# Mutating a minibinder against a Rhodococcus NUDIX hydrolase

The target is a NUDIX hydrolase from Rhodococcus.

Target sequence: MALMRLRHSARGLVVDDQSRLLLYRYIAPGGGLTVWCPPGGGLEGDETPPEALARELDEEIGLRDYGAATHVWHEEIHDPTILPGWDGAINDYFLVPVAAAFEPCGSLGREALAAELVEHFEWWSVDRLLSHNGREVFGPRDLPDRFVRLVKDGPSSAPDRFVRSP

Starting binder sequence: MSEENKQIKEIIEDFLTSSMKYFKEKGITDWDEIYRFFNLILVDYTADNSELRKYHEELFEKLKEE

This is the structural model for those sequences.
């Protein structure tokens, strides 16, 4: 059986000194649904996931010179319908503590369709994540519960692993 | 659960309706690319849930033809 070809992305769970999580959103003009995701993107060339993370955080939010980035979640999506020329995706999530909240400076214009939807960053407190209304969607879907658990318990000895298929 | 799926179907319907109306108004009509983009956004709801995946597919086709 041929090896599946999964598009690999690295994403940052950027967390300030008050346990607030930095997320960006998509919203169509006049639309009611918002989709919230951590910053990050696909690996390029021969990059390792930490190298891609560093590049993406610099490009998207102007974040450099952060300390350790801890690999906390590994997600595989086995679905050939989501990315042209791929059998699915890998998303590796890294916990990135920062000394204080900051105003992100960068660009999220990665895909043409994403550029058509309004984008901006917000710092989400744990309380806001736990009380979000039913019209907010997160990538990953259970991001609020996973993140709250991560803040409470800290990272496991190895990344939590998740596999999704149609 | 059936009740949770009903709520998620409402979310999917709101998102597709508003986004596809916007794309049509802008003349953005590469429906294969748009469908894949929606799949990526909604994957956590439609993966491992054939009812929601089928609902998304059927609703997208309906709205595309309108």
């Amino acid at each position: 059986m041929a090896l599946m070809r999964l598009r690999h992305s690295a994403r940052g769970l950027v967390v300030d000194d008050q346990s607030r999580l930095l997320l960006y959103r998509y919203i169509a003009p006049g639309g009611g649904l918002t989709v919230w995701c951590p910053p990050g993107g696909g690996l390029e060339g021969d990059e390792t996931p930490p190298e891609a993370l560093a590049r993406e955080l610099d490009e998207e939010i102007g974040l450099r010179d952060y300390g350790a980035a801890t690999h906390v979640w590994h997600e595989e999506i086995h679905d050939p319908t989501i990315l042209p020329g791929w059998d699915g995706a890998i998303n590796d999530y890294f916990l990135v503590p920062v000394a204080a909240a900051f105003e992100p400076c960068g660009s999220l214009g990665r895909e043409a369709l994403a550029a058509e939807l309004v984008e901006h960053f917000e710092w989400w407190s744990v309380d806001r994540l736990l009380s979000h209304n039913g019209r907010e969607v997160f990538g990953p879907r259970d991001l609020p519960d996973r993140f709250v658990r991560l803040v409470k318990d800290g990272p496991s000895s190895a990344p939590d692993r998740f596999v999704r298929s149609p | 659960m059936s009740e949770e799926n009903k709520q998620i179907k409402e979310i999917i319907e709101d998102f597709l309706t508003s986004s596809m109306k916007y794309f049509k108004e802008k003349g953005i009509t590469d429906w294969d690319e748009i469908y894949r983009f929606f799949n990526l956004i909604l994957v956590d709801y439609t993966a491992d849930n054939s009812e929601l995946r089928k609902y998304h597919e059927e609703l997208f086709e309906k709205l595309k033809e309108e």

All structures and effects on binding here are computed, and none has been tested in the lab.

## Round 1: Binder positions 5 and 47

With asparagine 5 to aspartate and alanine 47 to isoleucine, the binder is predicted to bind the target less avidly. Neither the start nor this variant has a reliable position on the target, so contacts cannot explain the drop. The start remains the running best.

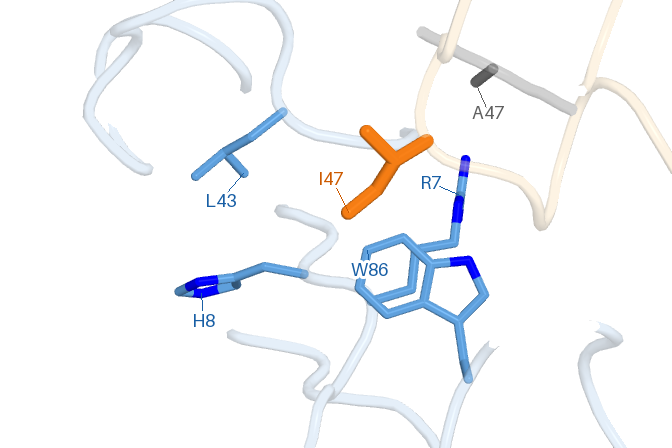
Alanine 47 to isoleucine near target Arg7, His8, Leu43 and Trp86, with the old binder overlaid on the new pose (old side chain gray, new orange, target residues blue). These views use one predicted model apiece and draw its polar contacts as dashes; the text goes by what most predictions agree on, which may be fewer bonds.

## Round 2: Binder positions 26, 45, 47 and 53

The variant carrying lysine 26 to alanine, tyrosine 45 to methionine, alanine 47 to leucine and arginine 53 to aspartate is expected to bind less tightly than the running best. It gives up positive charge and an aromatic ring, but with its placement still uncertain, we cannot tell which matters.

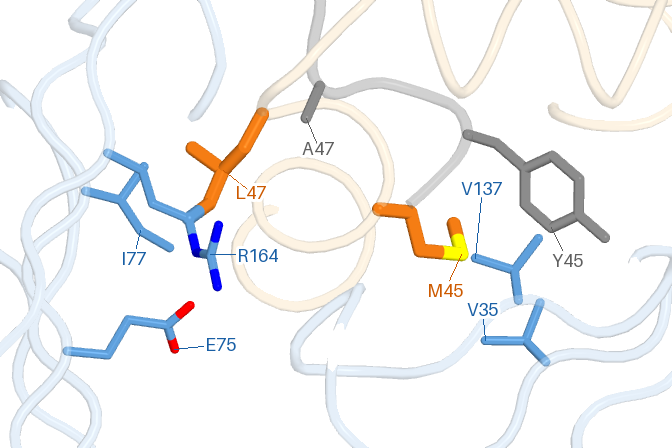
Tyrosine 45 to methionine and alanine 47 to leucine near target Val35, Ile77, Val137 and Arg164, with the old binder overlaid on the new pose.

## Round 3: Binder positions 4, 26, 36 and 48

After glutamate 4 to valine, lysine 26 to phenylalanine, arginine 36 to glutamate and aspartate 48 to serine, predicted binding deteriorates. Each mutation removes or reverses a charge, yet no trustworthy interface emerges to interpret. We keep the start.

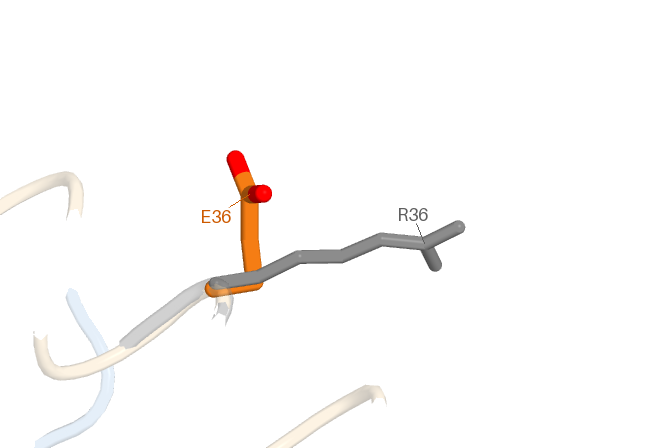
Arginine 36 to glutamate, with the old binder overlaid on the new pose and no target residue close enough to draw.

## Round 4: Binder positions 28, 33, 43 and 48

Upon mutating isoleucine 28 to glutamate, glutamate 33 to asparagine, valine 43 to leucine and aspartate 48 to arginine, the complex is predicted to form less readily. These changes span the second helix and its flanking loops. The docking stays unresolved, and so does the cause.

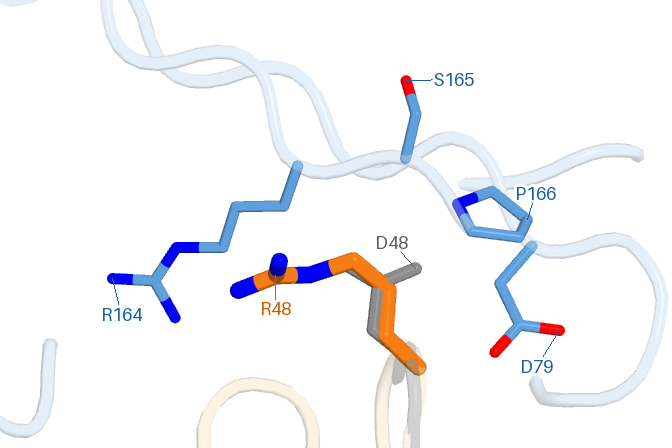
Aspartate 48 to arginine near target Asp79, Arg164, Ser165 and Pro166, with the old binder overlaid on the new pose.

## Round 5: Binder positions 23, 39 and 44

Let's talk about phenylalanine 23 to tyrosine, asparagine 39 to leucine and aspartate 44 to glutamate. Together they hurt predicted binding. They add a hydroxyl, replace an amide with hydrocarbon and lengthen an acid, but there are still no dependable contacts to compare. The start stays.

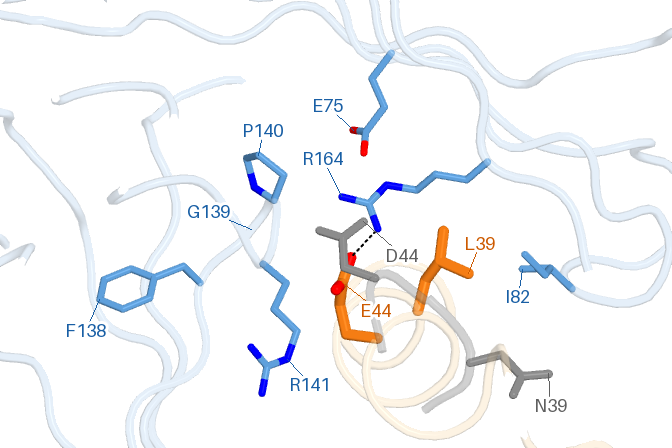
Aspartate 44 to glutamate and asparagine 39 to leucine near target Glu75, Ile82, Arg141 and Arg164.

## Round 6: Binder positions 18 and 47

Following serine 18 to lysine and alanine 47 to isoleucine, the target is expected to be bound better than by the running best. A credible pose now appears, and both mutations are carried forward.

Lys18, on the binder's first helix, lies against Gly30 and Gly32 in a target loop. Ile47, on the second helix, rests against the target's Arg164, Ser165 and Pro166. Both reach farther than the residues they replace, plausibly giving the binder separate footholds. Ile47 also appeared in round 1 without such a gain, so its company evidently matters.

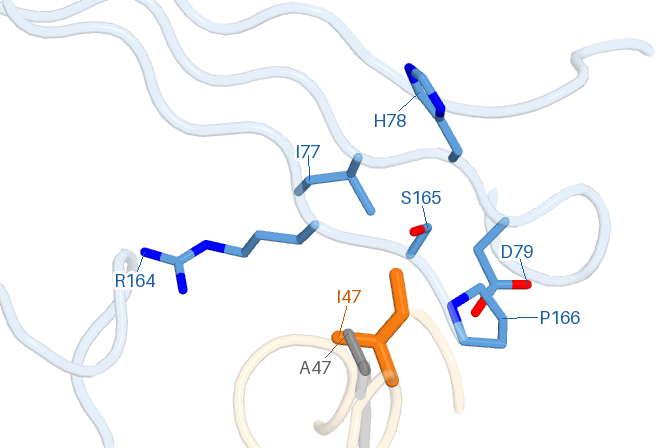
Alanine 47 to isoleucine near target Ile77, Asp79, Arg164, Ser165 and Pro166.

## Round 7: Binder positions 15, 23, 44 and 53

With phenylalanine 15 to tryptophan, phenylalanine 23 to tyrosine, aspartate 44 to tryptophan and arginine 53 to leucine, the binder is predicted to bind far less avidly. It loses its defined pose.

In the running best, Asp44 forms a salt bridge with target Arg164 and hydrogen bonds with Arg141, though it also sits near the like-charged Glu75. Tryptophan cannot make that salt bridge. Enlarging Phe15, which touches target Ala28 and Leu33, or Phe23, beside target Pro29, could also contribute.

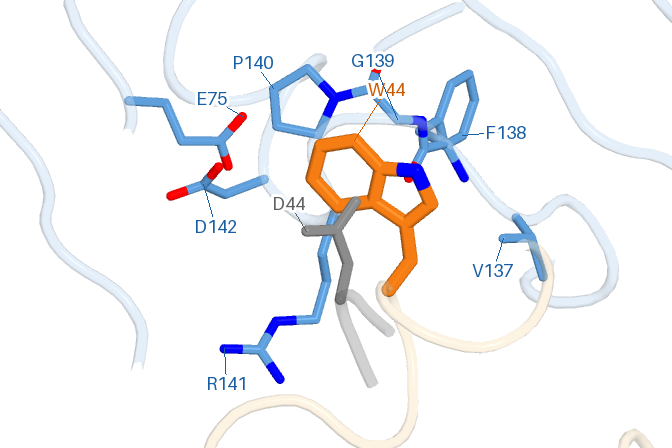
Aspartate 44 to tryptophan near target Glu75, Pro140 and Arg141, with the variant overlaid on the earlier design's pose.

## Round 8: Binder positions 37 and 48

The variant with phenylalanine 37 to tyrosine and aspartate 48 to glutamate is expected to bind much less tightly than the running best. Phe37 sits against the target's nonpolar Leu113, Ala114 and Leu117, while Asp48 pairs with target Arg141. An extra hydroxyl and a longer acid may disturb this particular arrangement, but the variant docks too uncertainly to show how.

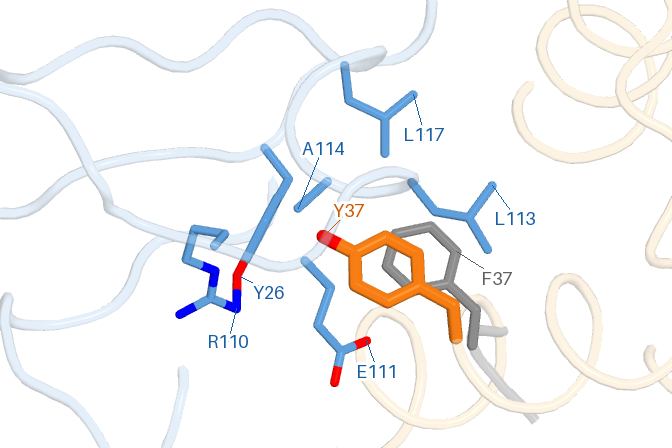
Phenylalanine 37 to tyrosine near target Tyr26, Leu113, Ala114 and Leu117.

## Round 9: Binder positions 23, 40, 47 and 48

After phenylalanine 23 to arginine, leucine 40 to tyrosine, isoleucine 47 to leucine and aspartate 48 to asparagine, predicted binding deteriorates sharply. No reliable pose survives. Asparagine lacks the charge for Asp48's salt bridge to target Arg141, and arginine puts a charge where Phe23 met target Pro29 and Leu113. Tyrosine may also crowd Leu40's spot against target Ile82 and Leu83.

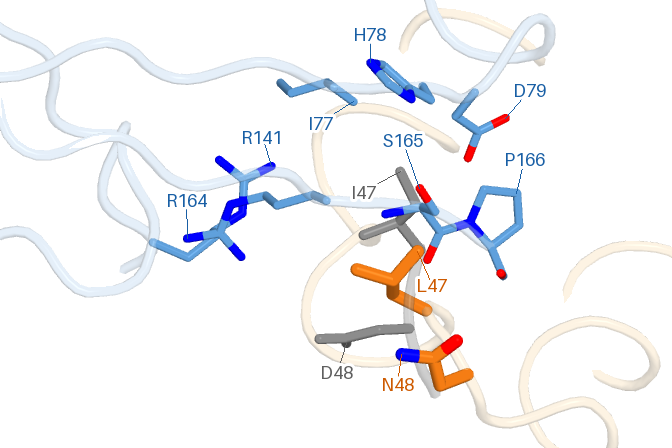
Isoleucine 47 to leucine and aspartate 48 to asparagine near target Asp79, Arg141, Arg164 and Pro166.

## Round 10: Binder positions 40 and 47

Upon mutating leucine 40 to phenylalanine and isoleucine 47 to leucine, the complex is predicted to form less readily. Phe40 keeps target Ile82 but loses Leu83, while Leu47 retains isoleucine's partners and adds target Asp79.

The binder's first helix also changes its grip. Ile11 gains target Leu33, but Asp14 leaves Gly32, Lys18 leaves Gly30, and Ser19 loses a hydrogen bond to Pro29. The new shapes may shift the whole binder, so we keep Leu40 and Ile47.

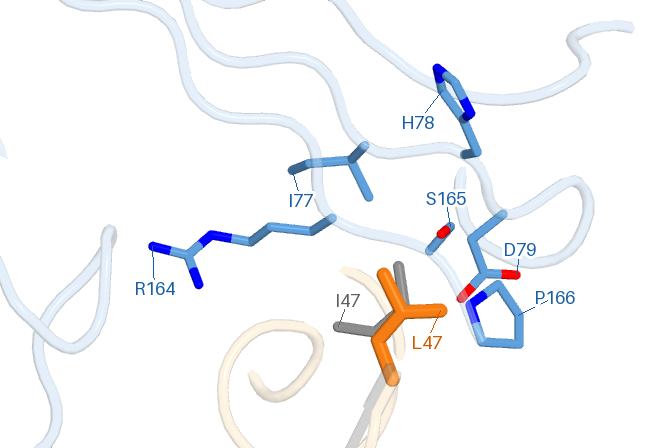
Isoleucine 47 to leucine near target Asp79, Arg164, Ser165 and Pro166.

## Round 11: Binder positions 33, 37, 40 and 47

Consider glutamate 33 to leucine, phenylalanine 37 to tyrosine, leucine 40 to serine and isoleucine 47 to glycine. They badly hurt predicted binding, leaving the pose undefined. Glycine removes the side chain that met target Arg164 through Pro166 and tends to destabilize helices. That is a plausible cause, though position 40 also shrinks and positions 33 and 37 both change beside target Leu113.

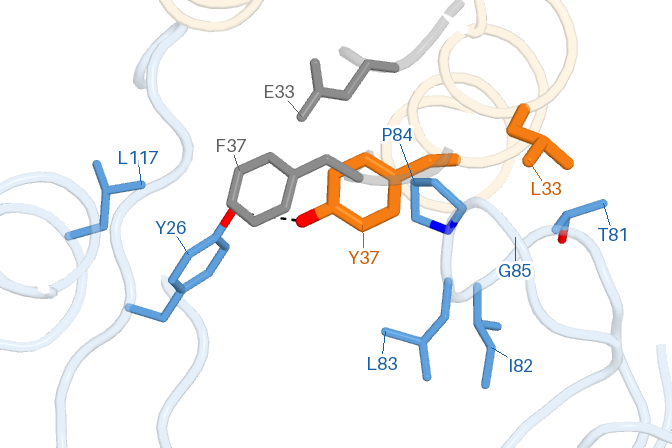
Phenylalanine 37 to tyrosine and glutamate 33 to leucine near target Tyr26, Ile82, Leu83 and Leu117.

## Round 12: Binder positions 19 and 22

Following serine 19 to proline and tyrosine 22 to leucine, the target is expected to be bound far worse than by the running best. The binder no longer settles into place. Ser19 hydrogen bonds to the backbone of target Pro29, whereas proline has no hydrogen to donate and can kink a helix. Leucine, meanwhile, lacks Tyr22's ring against target Pro29 and its hydrogen bond to Glu116.

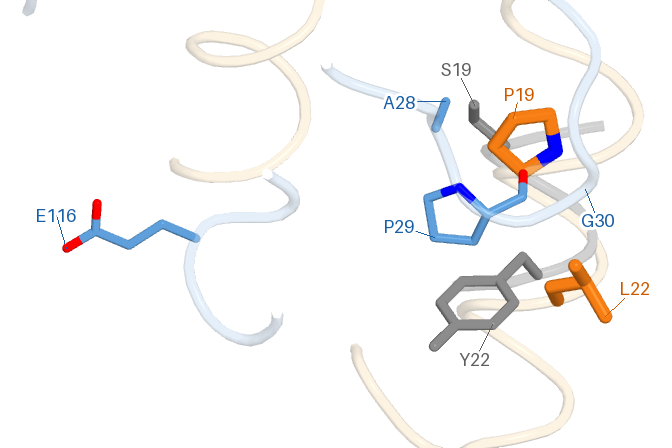
Serine 19 to proline and tyrosine 22 to leucine near target Ala28, Pro29, Gly30 and Glu116.

## Round 13: Binder positions 19, 45 and 48

With serine 19 to aspartate, tyrosine 45 to phenylalanine and aspartate 48 to glutamate, the binder is predicted to bind far more avidly. This becomes the running best.

Asp19 trades serine's bonds to target Pro29 for hydrogen bonds to the backbones of Gly30 and Gly32, and also touches Ala28. Glycine-rich loops leave backbone NH groups accessible, which suits a carboxylate. Phe45 keeps tyrosine's contacts with target Val137 and Arg141, while Glu48 gives up the Arg141 salt bridge and leans against Arg164.

Nearby, binder Phe15 gains Gly32, Tyr22 gains Gly30 while releasing Glu116, and Phe37 now meets Pro29. Asp19 is an appealing explanation, but it is not tested alone.

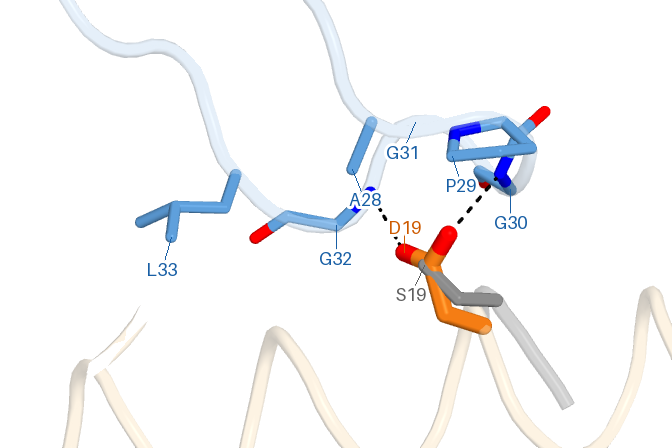
Serine 19 to aspartate near the target stretch from Ala28 to Leu33, including Gly30 and Gly32.

## Round 14: Binder positions 19, 22 and 48

The variant combining aspartate 19 to lysine, tyrosine 22 to tryptophan and glutamate 48 to arginine is expected to bind much less tightly than the running best. Its placement becomes unreliable. Lysine's side chain cannot accept hydrogen bonds from the target's glycine loop as Asp19 can. Tryptophan adds bulk beside target Pro29 and Gly30, and Arg48 brings positive charge toward target Arg164. Any of these could be costly.

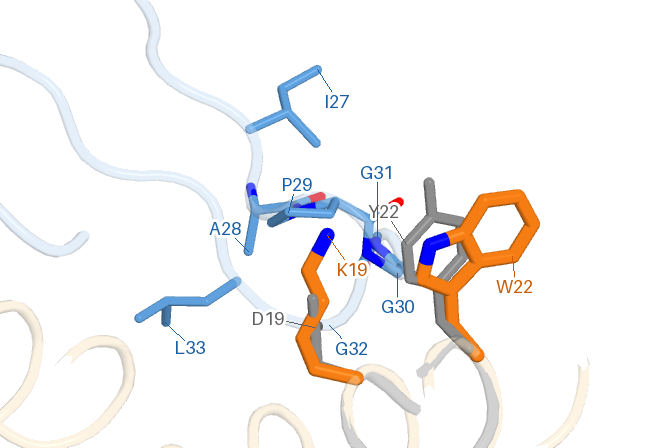
Aspartate 19 to lysine and tyrosine 22 to tryptophan near target Pro29, Gly30 and Gly32, with the variant overlaid on the earlier design's pose.

## Round 15: Binder positions 40, 45, 51 and 57

After leucine 40 to serine, phenylalanine 45 to tyrosine, glutamate 51 to lysine and glutamate 57 to aspartate, predicted binding remains comparable. The running best stays.

Tyr45 touches target Val137 and Arg141 just as phenylalanine does, suggesting that either ring serves. Ser40 keeps target Ile82 but loses Leu83, and binder Ile41 leaves Tyr26. New contacts may compensate, including binder Arg36 with Pro84 and Val43 with Asp79. Positions 51 and 57, on the third helix, make no lasting contact with the target.

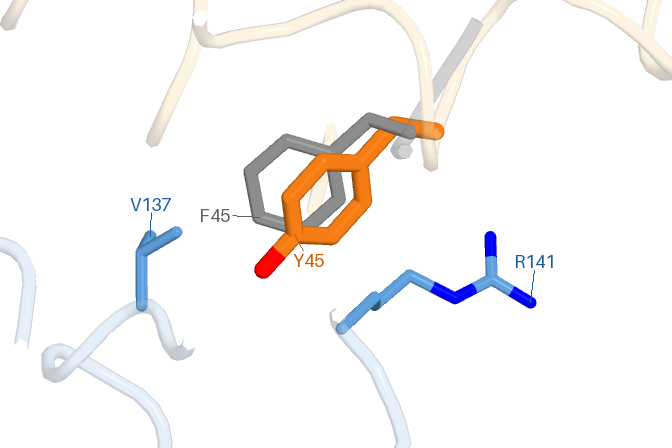
Phenylalanine 45 to tyrosine near target Val137 and Arg141.

## Round 16: Binder positions 5, 36, 37 and 57

Upon mutating asparagine 5 to aspartate, arginine 36 to phenylalanine, phenylalanine 37 to tyrosine and glutamate 57 to aspartate, the complex is predicted to form more readily. All four are carried forward.

Arg36 only grazed the target, whereas Phe36 lies across Thr81, Ile82, Leu83 and Pro84, a largely nonpolar stretch suited to a ring. Tyr37 exchanges contact with target Pro29 for a hydrogen bond to Tyr26. Binder Phe23 picks up Pro29, and Asn39 gains Ile82 and a hydrogen bond to Thr81's backbone.

Positions 5 and 57 stay clear of the target, making 36 and 37 the likelier contributors. Tyr37 also featured in the setbacks of rounds 8 and 11, so its value probably depends on context.

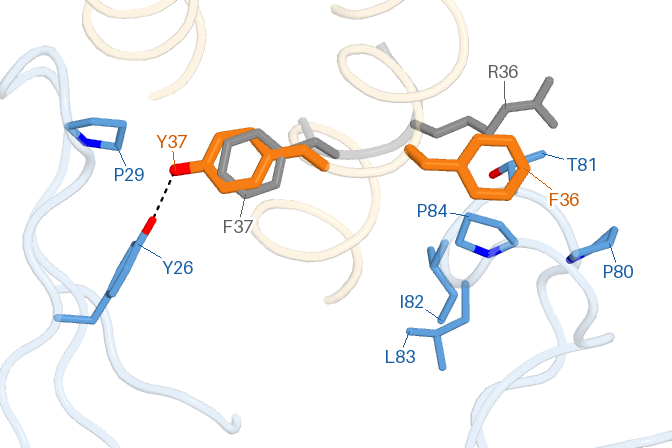
Arginine 36 to phenylalanine and phenylalanine 37 to tyrosine near target Tyr26 and Thr81 through Pro84.

## Round 17: Binder positions 36, 47 and 56

Now take phenylalanine 36 to arginine, isoleucine 47 to alanine and histidine 56 to valine. They hurt predicted binding. Arg36 hydrogen bonds to the backbone of target Pro80 but loses Ile82 and Leu83. Ala47 reaches only target Arg164, giving up Ser165 and Pro166, while position 56 stays off the interface. Binder Glu48 gains a backbone hydrogen bond to Ser165, but the new bonds apparently cannot replace the lost packing.

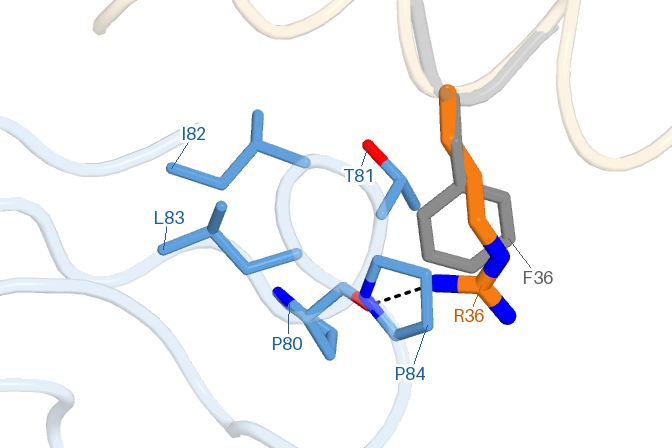
Phenylalanine 36 to arginine near target Pro80, Thr81, Ile82, Leu83 and Pro84.

## Round 18: Binder positions 8, 18, 43 and 48

Following isoleucine 8 to threonine, lysine 18 to glutamate, valine 43 to isoleucine and glutamate 48 to aspartate, the target is expected to be bound far worse than by the running best. The model can no longer place the binder reliably. Ile8 and Glu48 only brush the target, so suspicion falls more on reversing Lys18's charge beside target Gly32, or enlarging Val43 against target Ile77 and Ile82. The contacts cannot settle it.

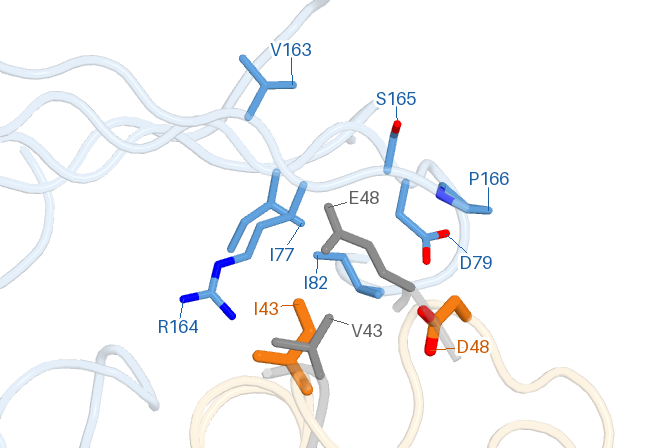
Valine 43 to isoleucine and glutamate 48 to aspartate near target Ile77, Ile82, Arg164 and Ser165.

## Round 19: Binder positions 18, 22 and 45

With lysine 18 to proline, tyrosine 22 to phenylalanine and phenylalanine 45 to alanine, the binder is predicted to bind far less avidly. The pose dissolves. Proline may distort the first helix right beside Asp19, and alanine removes the ring that met target Val137 and Arg141. Position 22 loses only a hydroxyl near target Pro29 and Gly30, but its share cannot be separated.

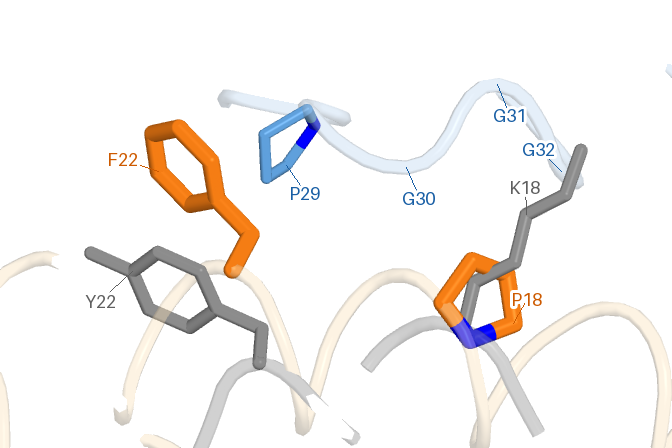
Lysine 18 to proline and tyrosine 22 to phenylalanine near target Pro29, Gly30, Gly31 and Gly32.

## What this target wants from a binder

The best design comes from round 16 and includes the mutations of rounds 6 and 13. It has a confidently modeled interface and is predicted to bind far better than the start.

Final binder sequence: MSEEDKQIKEIIEDFLTKDMKYFKEKGITDWDEIYFYFNLILVDFTIENSELRKYHDELFEKLKEE

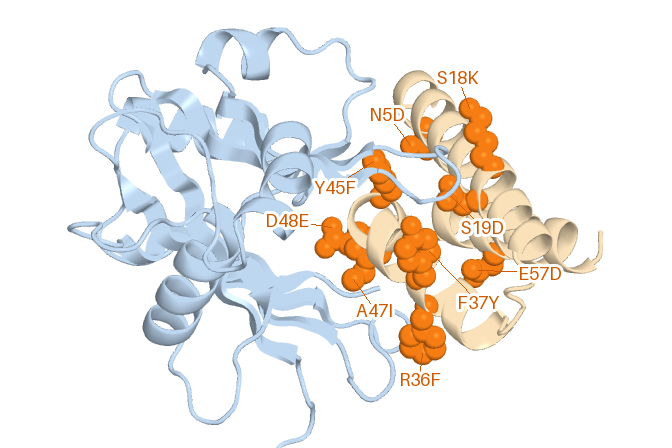
The whole final complex, with the target pale blue, the binder pale orange and the side chains that differ from the start as orange spheres.

At the target's loop from Ala28 to Leu33, the predictions favor an intact first helix with a short hydrogen bond acceptor, Asp19, facing the backbone of Gly30 and Gly32. Binder Phe15, Tyr22 and Phe23 surround it with rings, and Lys18 lies against Gly32.

On the binder's second helix, they favor nonpolar side chains: Phe36 across target Thr81 to Pro84, Val43 against Ile77 and Ile82, an aromatic ring at 45 against Val137 and Arg141, and Ile47 against Arg164 to Pro166. Leu40 covers target Ile82 and Leu83, although serine is tolerated there in one combination.

Polar contacts complete the modeled interface. Binder Tyr37 and Asn39 hydrogen bond to target Tyr26 and Thr81, respectively. Binder Asp44 pairs with target Arg164, Glu4 with Arg141, and Arg53 with Asp79.

The predictions disfavor variants with proline at binder position 18 or 19, lysine at 19, tryptophan at 44, a large ring at 40, or a tiny residue at 45 or 47. Every round changes several residues at once, so these preferences are inferences from combinations, and a mutation that fares poorly in one setting can be part of a gain in another.